Substitutions in a minibinder directed at a DUF4440 domain-containing protein

The starting design is a 77-residue minibinder with four strands and a helix, and it lays its strands against a sheet of the target, a DUF4440 domain-containing protein. All structures and binding effects described here are computed, and none has been tested in the laboratory.

Target sequence: MKRTLRYFGTCGLFALFAFVALRPAFAQDKLVEEANSTWNSHFNKGDAHGLAALYDEKAIVSPGNGKTVQGREEIEKLFKSYFDAGVHDHTIDVVHASRAGNVMYETANWTAVLEKDGKKTQFKGVLLKVMTKSADGKWHTTAHTWNAEENK

Starting design: MIEKRTYFDEEYKVIILVEILDIPGAEDFVVIVFNFYDKDGKPVLNYFGLAKKDKDLDELIKEAIEEIKKKYFEKKQ

Folding the sequences together gives this model.
Amino acid sequence: MKRTLRYFGTCGLFALFAFVALRPAFAQDKLVEEANSTWNSHFNKGDAHGLAALYDEKAIVSPGNGKTVQGREEIEKLFKSYFDAGVHDHTIDVVHASRAGNVMYETANWTAVLEKDGKKTQFKGVLLKVMTKSADGKWHTTAHTWNAEENK
Amino acid sequence: MIEKRTYFDEEYKVIILVEILDIPGAEDFVVIVFNFYDKDGKPVLNYFGLAKKDKDLDELIKEAIEEIKKKYFEKKQ
């Protein structure tokens, strides 16, 4: 059984689509691609501190299991726990990206590998990542949530 | 800001934990995460969305839960 989340609420995606019509899709894809590349680099090196630095200092992460955390310190601890458990080889494949002013979001398919006691299990899911542009002109991830299922 | 609400759906016998994530720097938007568990506490479904704050939050959550139930729990005839 697969659980794929493509919906936002009944009206939200339609309103964001109108804003996307005023922005070039090429520029949005490039920003998201660069952000994902940087994120995956830190994740796949097991660099929890560097990964957490990509988040806003007030960022919220919900892994889709009720263990939602806030702030860089808690986000670092969360991702370190995944690395300690043996999670690696994270990939992101963008499905949709959109920008409205200083807010940008993406939905994407992700995969990762859990290696435990020599056994590898692949996991996959859908993620939502919201990025905001701070006063210094830099984009940071401000909200991040995903679901997960075993890739059989 | 993280707000959590718990609902029980009598029709499908599921517990729904809703997490409401206010986005710093994007106050016009909210992320809402829905975690469904069966009566034994086993995960059944996770769903999430990004919404514009143009409605009362309770109304948004109610509408989203009904949409999720229709898509994932309603039997096809």

On the binder's fourth strand, F48 lies against target V126, L127, L128, T145 and W146, with N46 and L50 making contacts on either side. Binder I2, L21, V31 and V33 extend the nonpolar surface, the loop from I23 to A26 covers target V103, V130 and T142, and binder E19 hydrogen bonds to target S62 and T68. Each candidate is compared with the parent, the best design at that point. Substitutions always refer to the binder.

The first candidate, L17K+L45P+F48R, replaces F48 together with L17, which grazes target G66, and L45, which has no stable contact. This variant is predicted to bind about as well as the parent and is not kept. In a shifted pose, K17 and P45 make no lasting contact, while R48 lies on target L128, T145, W146 and N147 and hydrogen bonds to T145 and the W146 backbone. These bonds may offset the packing lost at target V126 and L127.

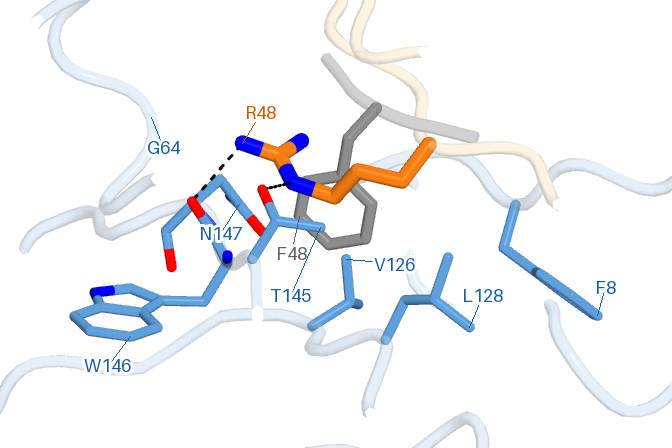
F48R near target L128, T145, W146 and N147, with the old side chain gray, the new one orange and target residues blue. In every panel, a dashed line is a polar contact in that particular model; the text counts only contacts that most of the models share.

F48Y adds a hydroxyl to the ring that rests on target V126 to L128. The modeled interface is plausibly far less stable, and no reliable pose emerges. The hydroxyl may be hard to accommodate where the phenyl ring fits.

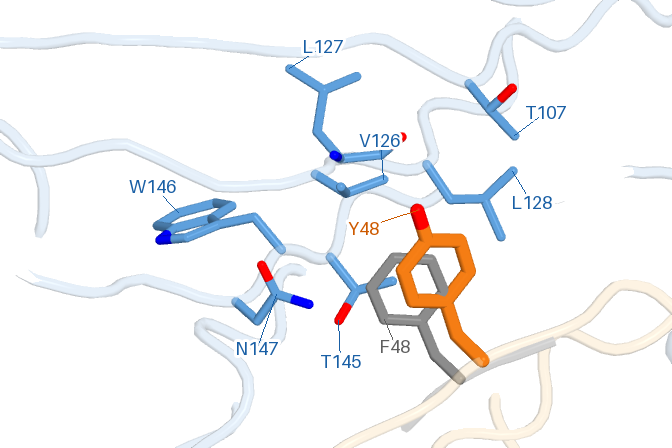
F48Y beside target T107, V126, L127 and L128.

F48T puts a short, branched side chain on the same patch. It appears in the model to impair binding, and the binder's placement is uncertain. Threonine probably cannot span the surface that phenylalanine covers.

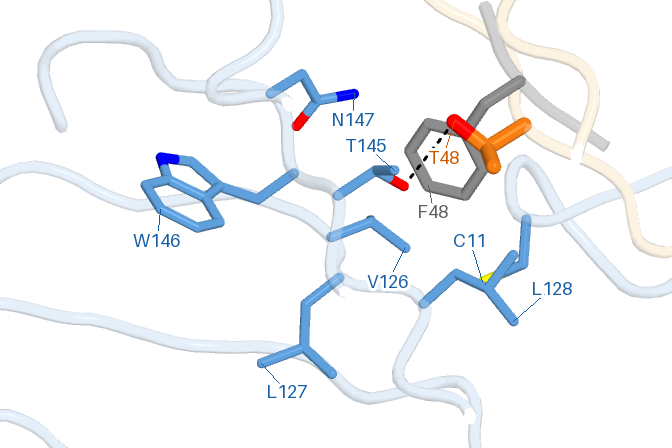
F48T with target V126, L128, T145 and W146.

F48M+L50P also replaces L50, which contacts target Y105 and V130. In this binder, the pair is predicted to reduce binding, with no well-defined complex. Loss of the ring or distortion of the strand by proline could each be responsible.

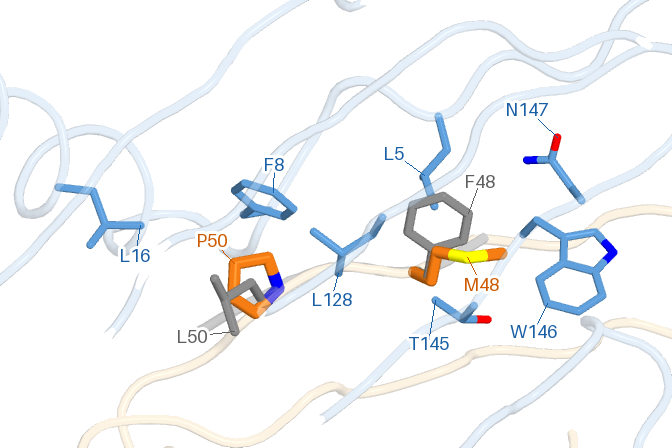
F48M+L50P laid onto the parent's pose, near target L128, T145 and W146.

A26D+N46A alters the residues that touch target V103 and N147, respectively. With both in place, predicted binding falls sharply and the pose is unresolved. A charge beside a valine and the removal of an amide from a polar contact are both possible causes.

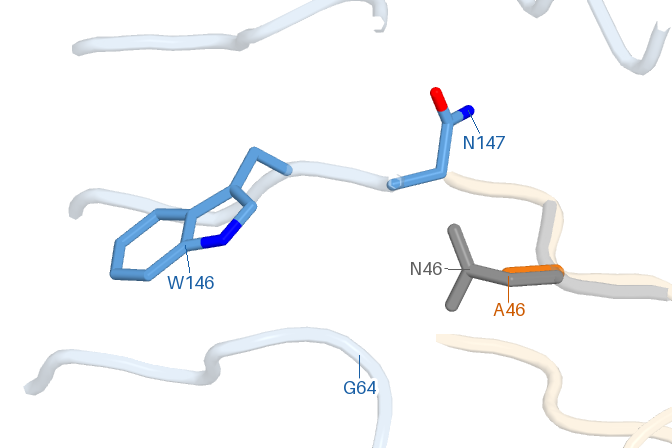
N46A laid onto the parent's pose, near target G64, W146 and N147.

L21V+P24A+G25A changes L21, on target I60, P24, on target K58 and T142, and G25, which skims target V103 and T132. The variant is predicted to bind worse, and its position cannot be assigned with confidence. Valine has less reach, and the loop may depend on proline and glycine for its shape.

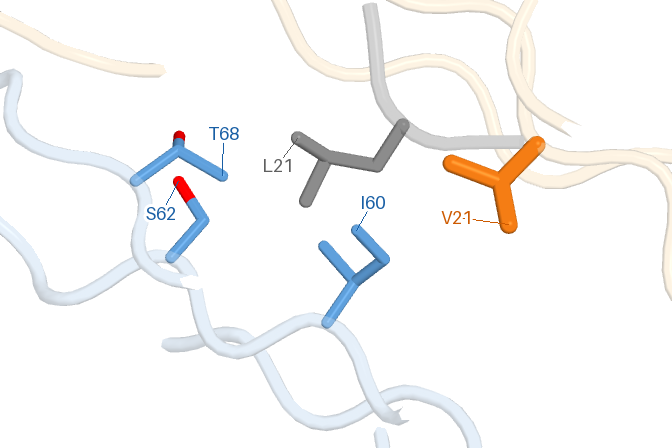
L21V with target I60, S62 and T68.

I2V+L21F+V33A resizes side chains that contact target I60 and T68 (I2), I60 (L21) and T145 (V33). The modeled interface is plausibly less stable and has no dependable geometry. Although all three remain nonpolar, their new shapes may fit less closely.

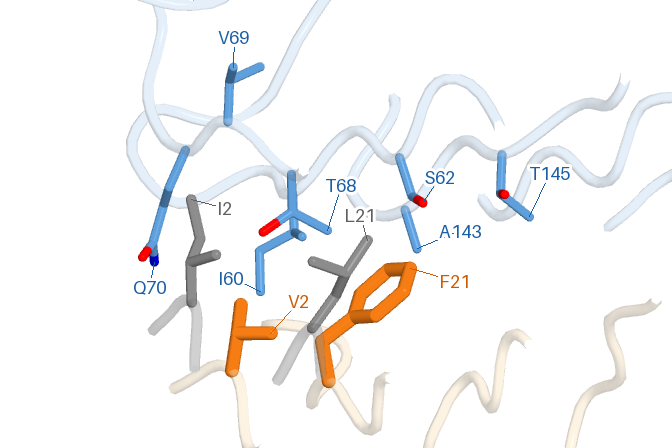
L21F and I2V around target I60, S62 and T68.

I23T makes a contact with target V130 and T142 more polar. It appears to leave modeled binding about the same, so the parent stands. T23 still touches target V130, and the binder's P24 backbone gains a hydrogen bond to target T142, perhaps compensating for the lost side-chain contact there.

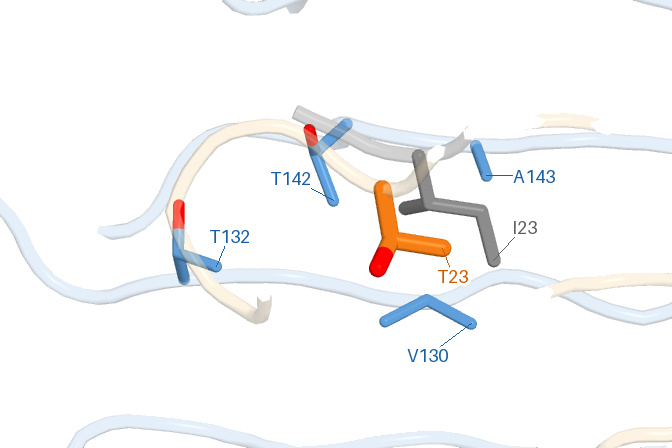
I23T near target V130, T142 and A143.

L45V+F48T pairs a change at a noncontacting leucine with removal of the ring from target V126 to L128. The combination is predicted to reduce binding and gives no trustworthy pose. This matches F48T alone, suggesting that L45V offers no rescue.

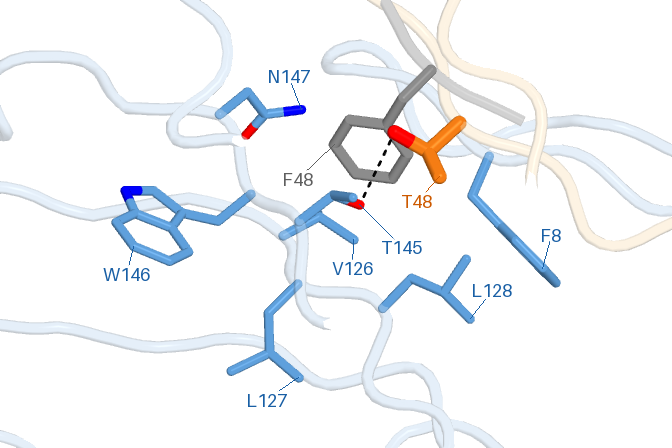
F48T facing target V126, L127, L128 and T145.

V31Y+L45D+F48M changes V31 and F48, which share target L128, and puts a charge at the noncontacting position 45. Predicted binding falls steeply, and the complex is poorly defined. Tyrosine may crowd the space beside position 48, though its effect cannot be separated from the others.

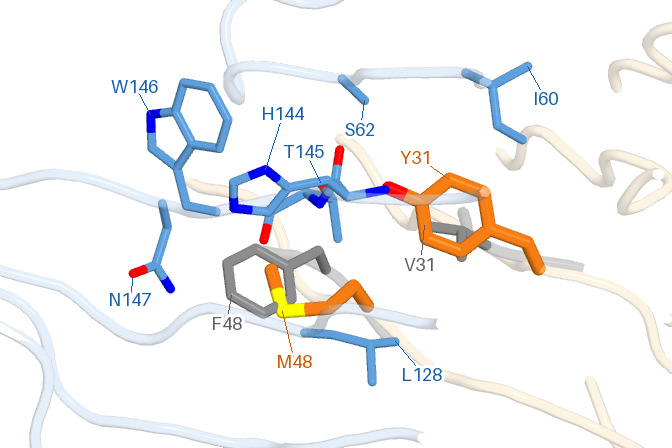
F48M and V31Y near target L128, T145 and W146.

L45Y+Y47I+E63F replaces Y47, which rests on target Y7, and L45 and the helix residue E63, neither of which holds a contact. The variant is predicted to bind better and becomes the parent. Y45 and I47 only brush target T10 and F14, and F63 makes no steady contact. As the pose shifts, binder N46 gains a hydrogen bond to the target W146 backbone and contact with target G64, while F48 reaches target N147. Better seating of the fourth strand may explain the gain, which cannot be assigned to one substitution.

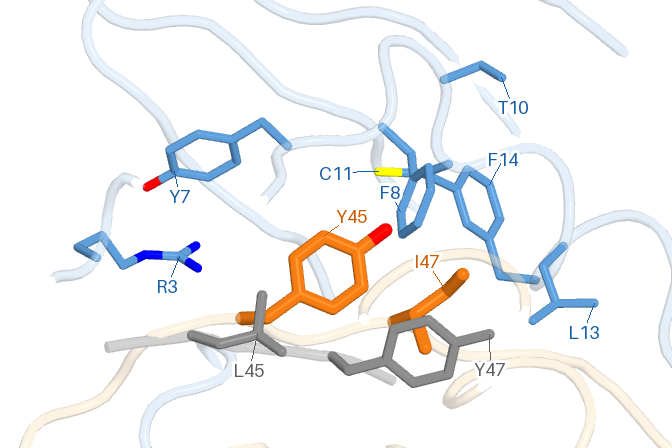
Y47I and L45Y near target Y7, T10 and F14.

G49P+K71E+F73L changes G49, in slight contact with target F14 and L128, and two helix residues without target contacts. The modeled interface is plausibly much less stable, with no settled pose. Proline removes a backbone NH directly beside F48 and may distort the strand, but the helix changes could also contribute.

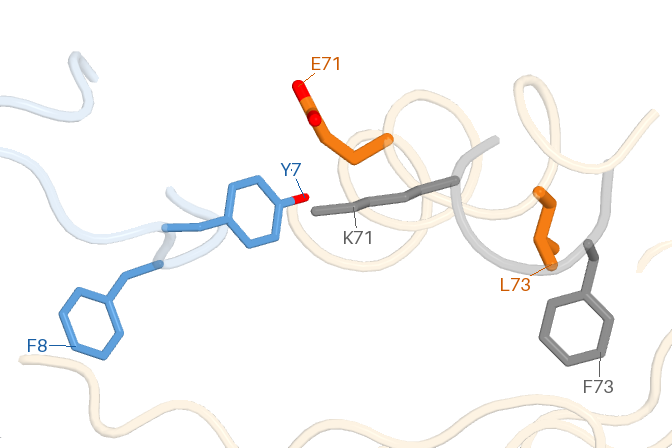
K71E and F73L, with target Y7 and F8.

K52P replaces a lysine farther along the fourth strand that grazes target A18. It appears to enhance binding in the model and is carried forward. P52 has no persistent target contact, the pose moves, and binder F48 loses its contact with target N147. The contacts do not explain the improvement, although proline may stiffen the local backbone.

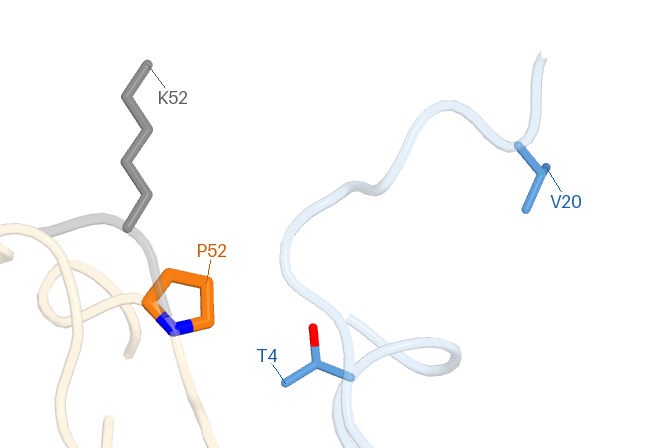
K52P with target T4 and V20.

I23V+F29L+N46F changes I23, now on target V130 and A143, F29, now out of contact, and N46, which hydrogen bonds to target W146 and N147. The set is predicted not to alter binding appreciably and is not adopted. V23 keeps target V130, L29 brushes target V103, and F46 packs against target V126, W146 and N147. In the shifted pose, binder K4 and P24 gain hydrogen bonds, while Y37 loses its bonds and A26 leaves target V103. The gains and losses seem to balance.

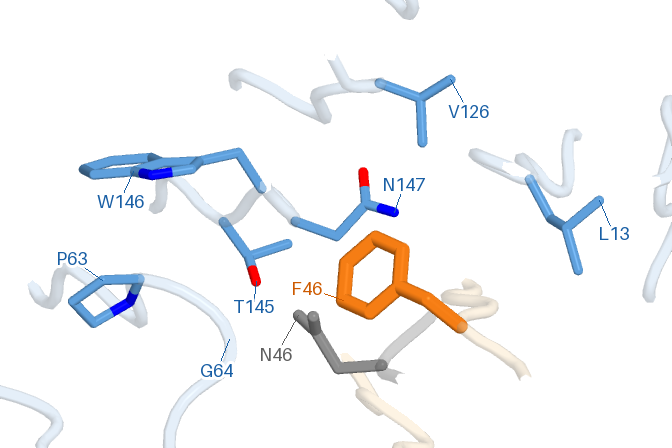
N46F against target V126, W146 and N147.

F48Y+G49Q+L60V changes F48 on its usual patch, G49 at the fringe of target L128, and the noncontacting helix residue L60. With these in place, predicted binding falls. The binder shifts, and Y48 retains most of the packing, trading target W146 for T107 and hydrogen bonding to the target L127 backbone. Q49 skims target L13, V60 stays out of contact, and binder F29 and L50 add packing. The contacts do not account for the decline, but its direction agrees with F48Y alone.

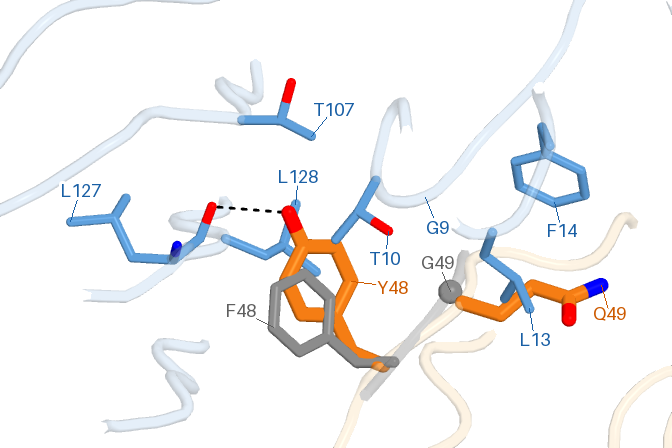
F48Y and G49Q near target L13, T107, L127 and L128.

I47K introduces a charge where isoleucine lightly touches target G12, V126 and N147. The variant is predicted to bind far worse. K47 holds no stable contact, and a charge may be poorly suited to these largely nonpolar surroundings.

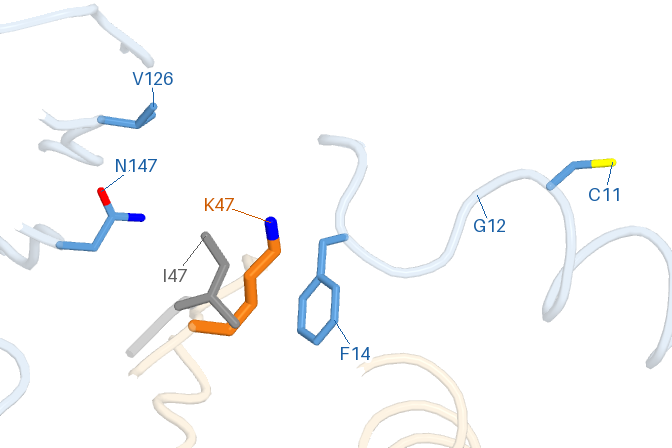
I47K near target G12, V126 and N147.

F34Y+F63E adds a hydroxyl on the third strand and restores the original glutamate in the helix, at positions without steady target contacts. The modeled interface is plausibly more stable, and this candidate becomes the parent. Neither new residue engages the target. The pose shifts, the binder's P24 backbone gains a hydrogen bond to target T142, and Y37 loses one to target G66. The benefit is probably indirect, and F63 is evidently dispensable in this background.

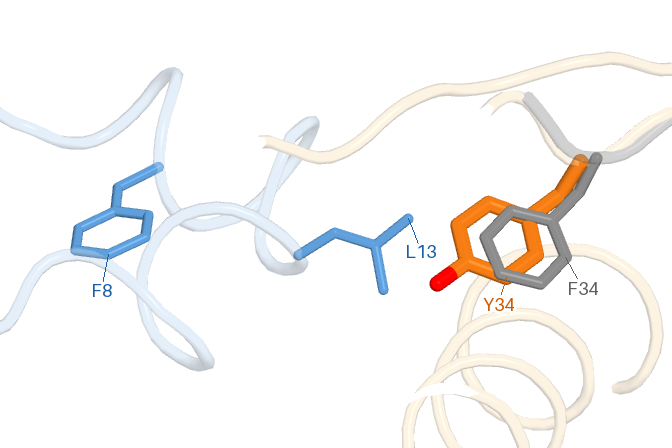
F34Y with target F8 and L13.

L17E+E19I replaces L17, which grazes target G66, and E19, which hydrogen bonds to target T68. The pair appears to impair modeled binding severely. E17 makes no steady contact, and I19 touches target T68 but cannot form the side-chain bond. As the binder moves, its I2 leaves target T68, I23 leaves target A143, and P24 loses its bond to target T142. E19 may help set the pose, although L17E could share the responsibility.

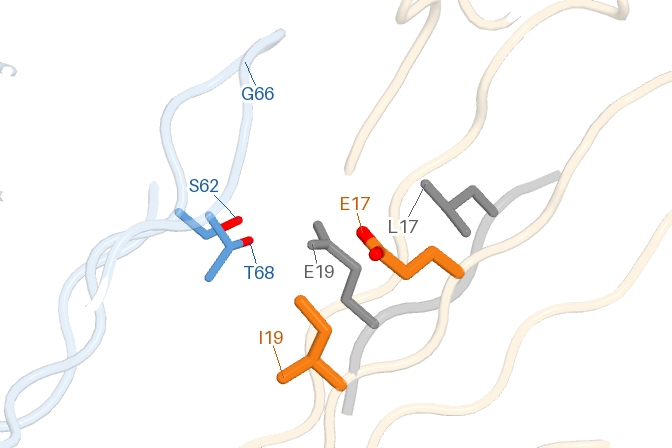
E19I and L17E near target S62, G66 and T68.

I47K is tested on the current parent, where I47 lightly touches target L13, V126 and N147. In this binder, it is predicted to reduce binding greatly. K47 lies against target F14 and A15 in a shifted pose. Binder E19 gains a hydrogen bond to target S62, but binder N35 and P43 lose their contacts with target N65. The repeated result suggests that lysine is a poor match for this nonpolar region.

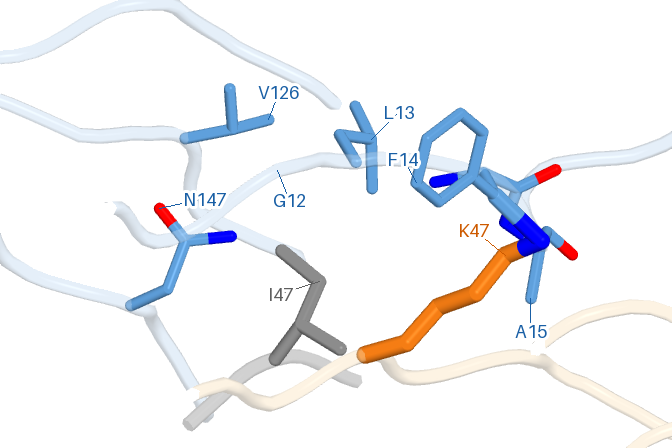
I47K with target L13, F14, A15 and V126.

The best design overall is the F34Y+F63E candidate, which differs from the start by F34Y+L45Y+Y47I+K52P. It is predicted to bind far better than the starting design, and its interface is modeled with confidence.

Final design: MIEKRTYFDEEYKVIILVEILDIPGAEDFVVIVYNFYDKDGKPVYNIFGLAPKDKDLDELIKEAIEEIKKKYFEKKQ

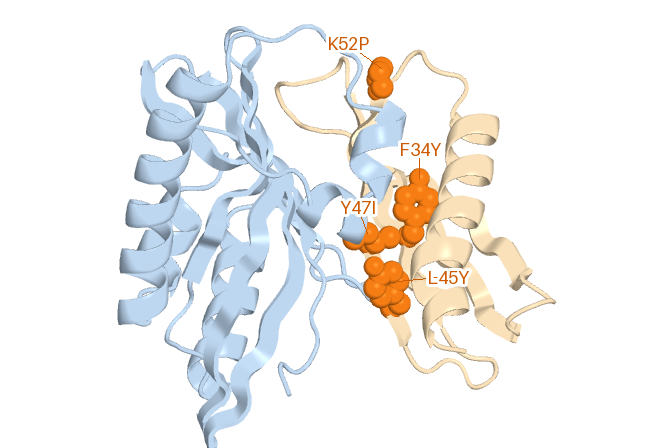
The final complex, with the target pale blue, the binder pale orange and side chains that differ from the start as orange spheres.

For this target, the predictions favor phenylalanine at binder position 48, covering target V126 to L128, T145 and W146. Tyrosine and threonine fare worse there, as do the combinations containing methionine, while arginine is tolerated in one combination. Around this center, the favored design keeps compact nonpolar residues at binder positions 2, 21, 26, 31, 33 and 50, and P24 in the loop. Position 23 also accepts threonine. The polar rim uses binder E19 at target T68, N35 and Y37 at the target N65 backbone, and N46 at target W146 and N147, though phenylalanine at 46 is tolerated in one combination.

The predictions also favor an uncharged residue such as isoleucine at binder position 47, and proline at 52. They argue against lysine at 47 and, on the weaker evidence of combined substitutions, against proline at 49 or 50, a charge at 26, a bulky residue at 31 and the loss of E19. The retained substitutions make little direct contact with the target, so their predicted benefit probably lies in how they position the residues that do.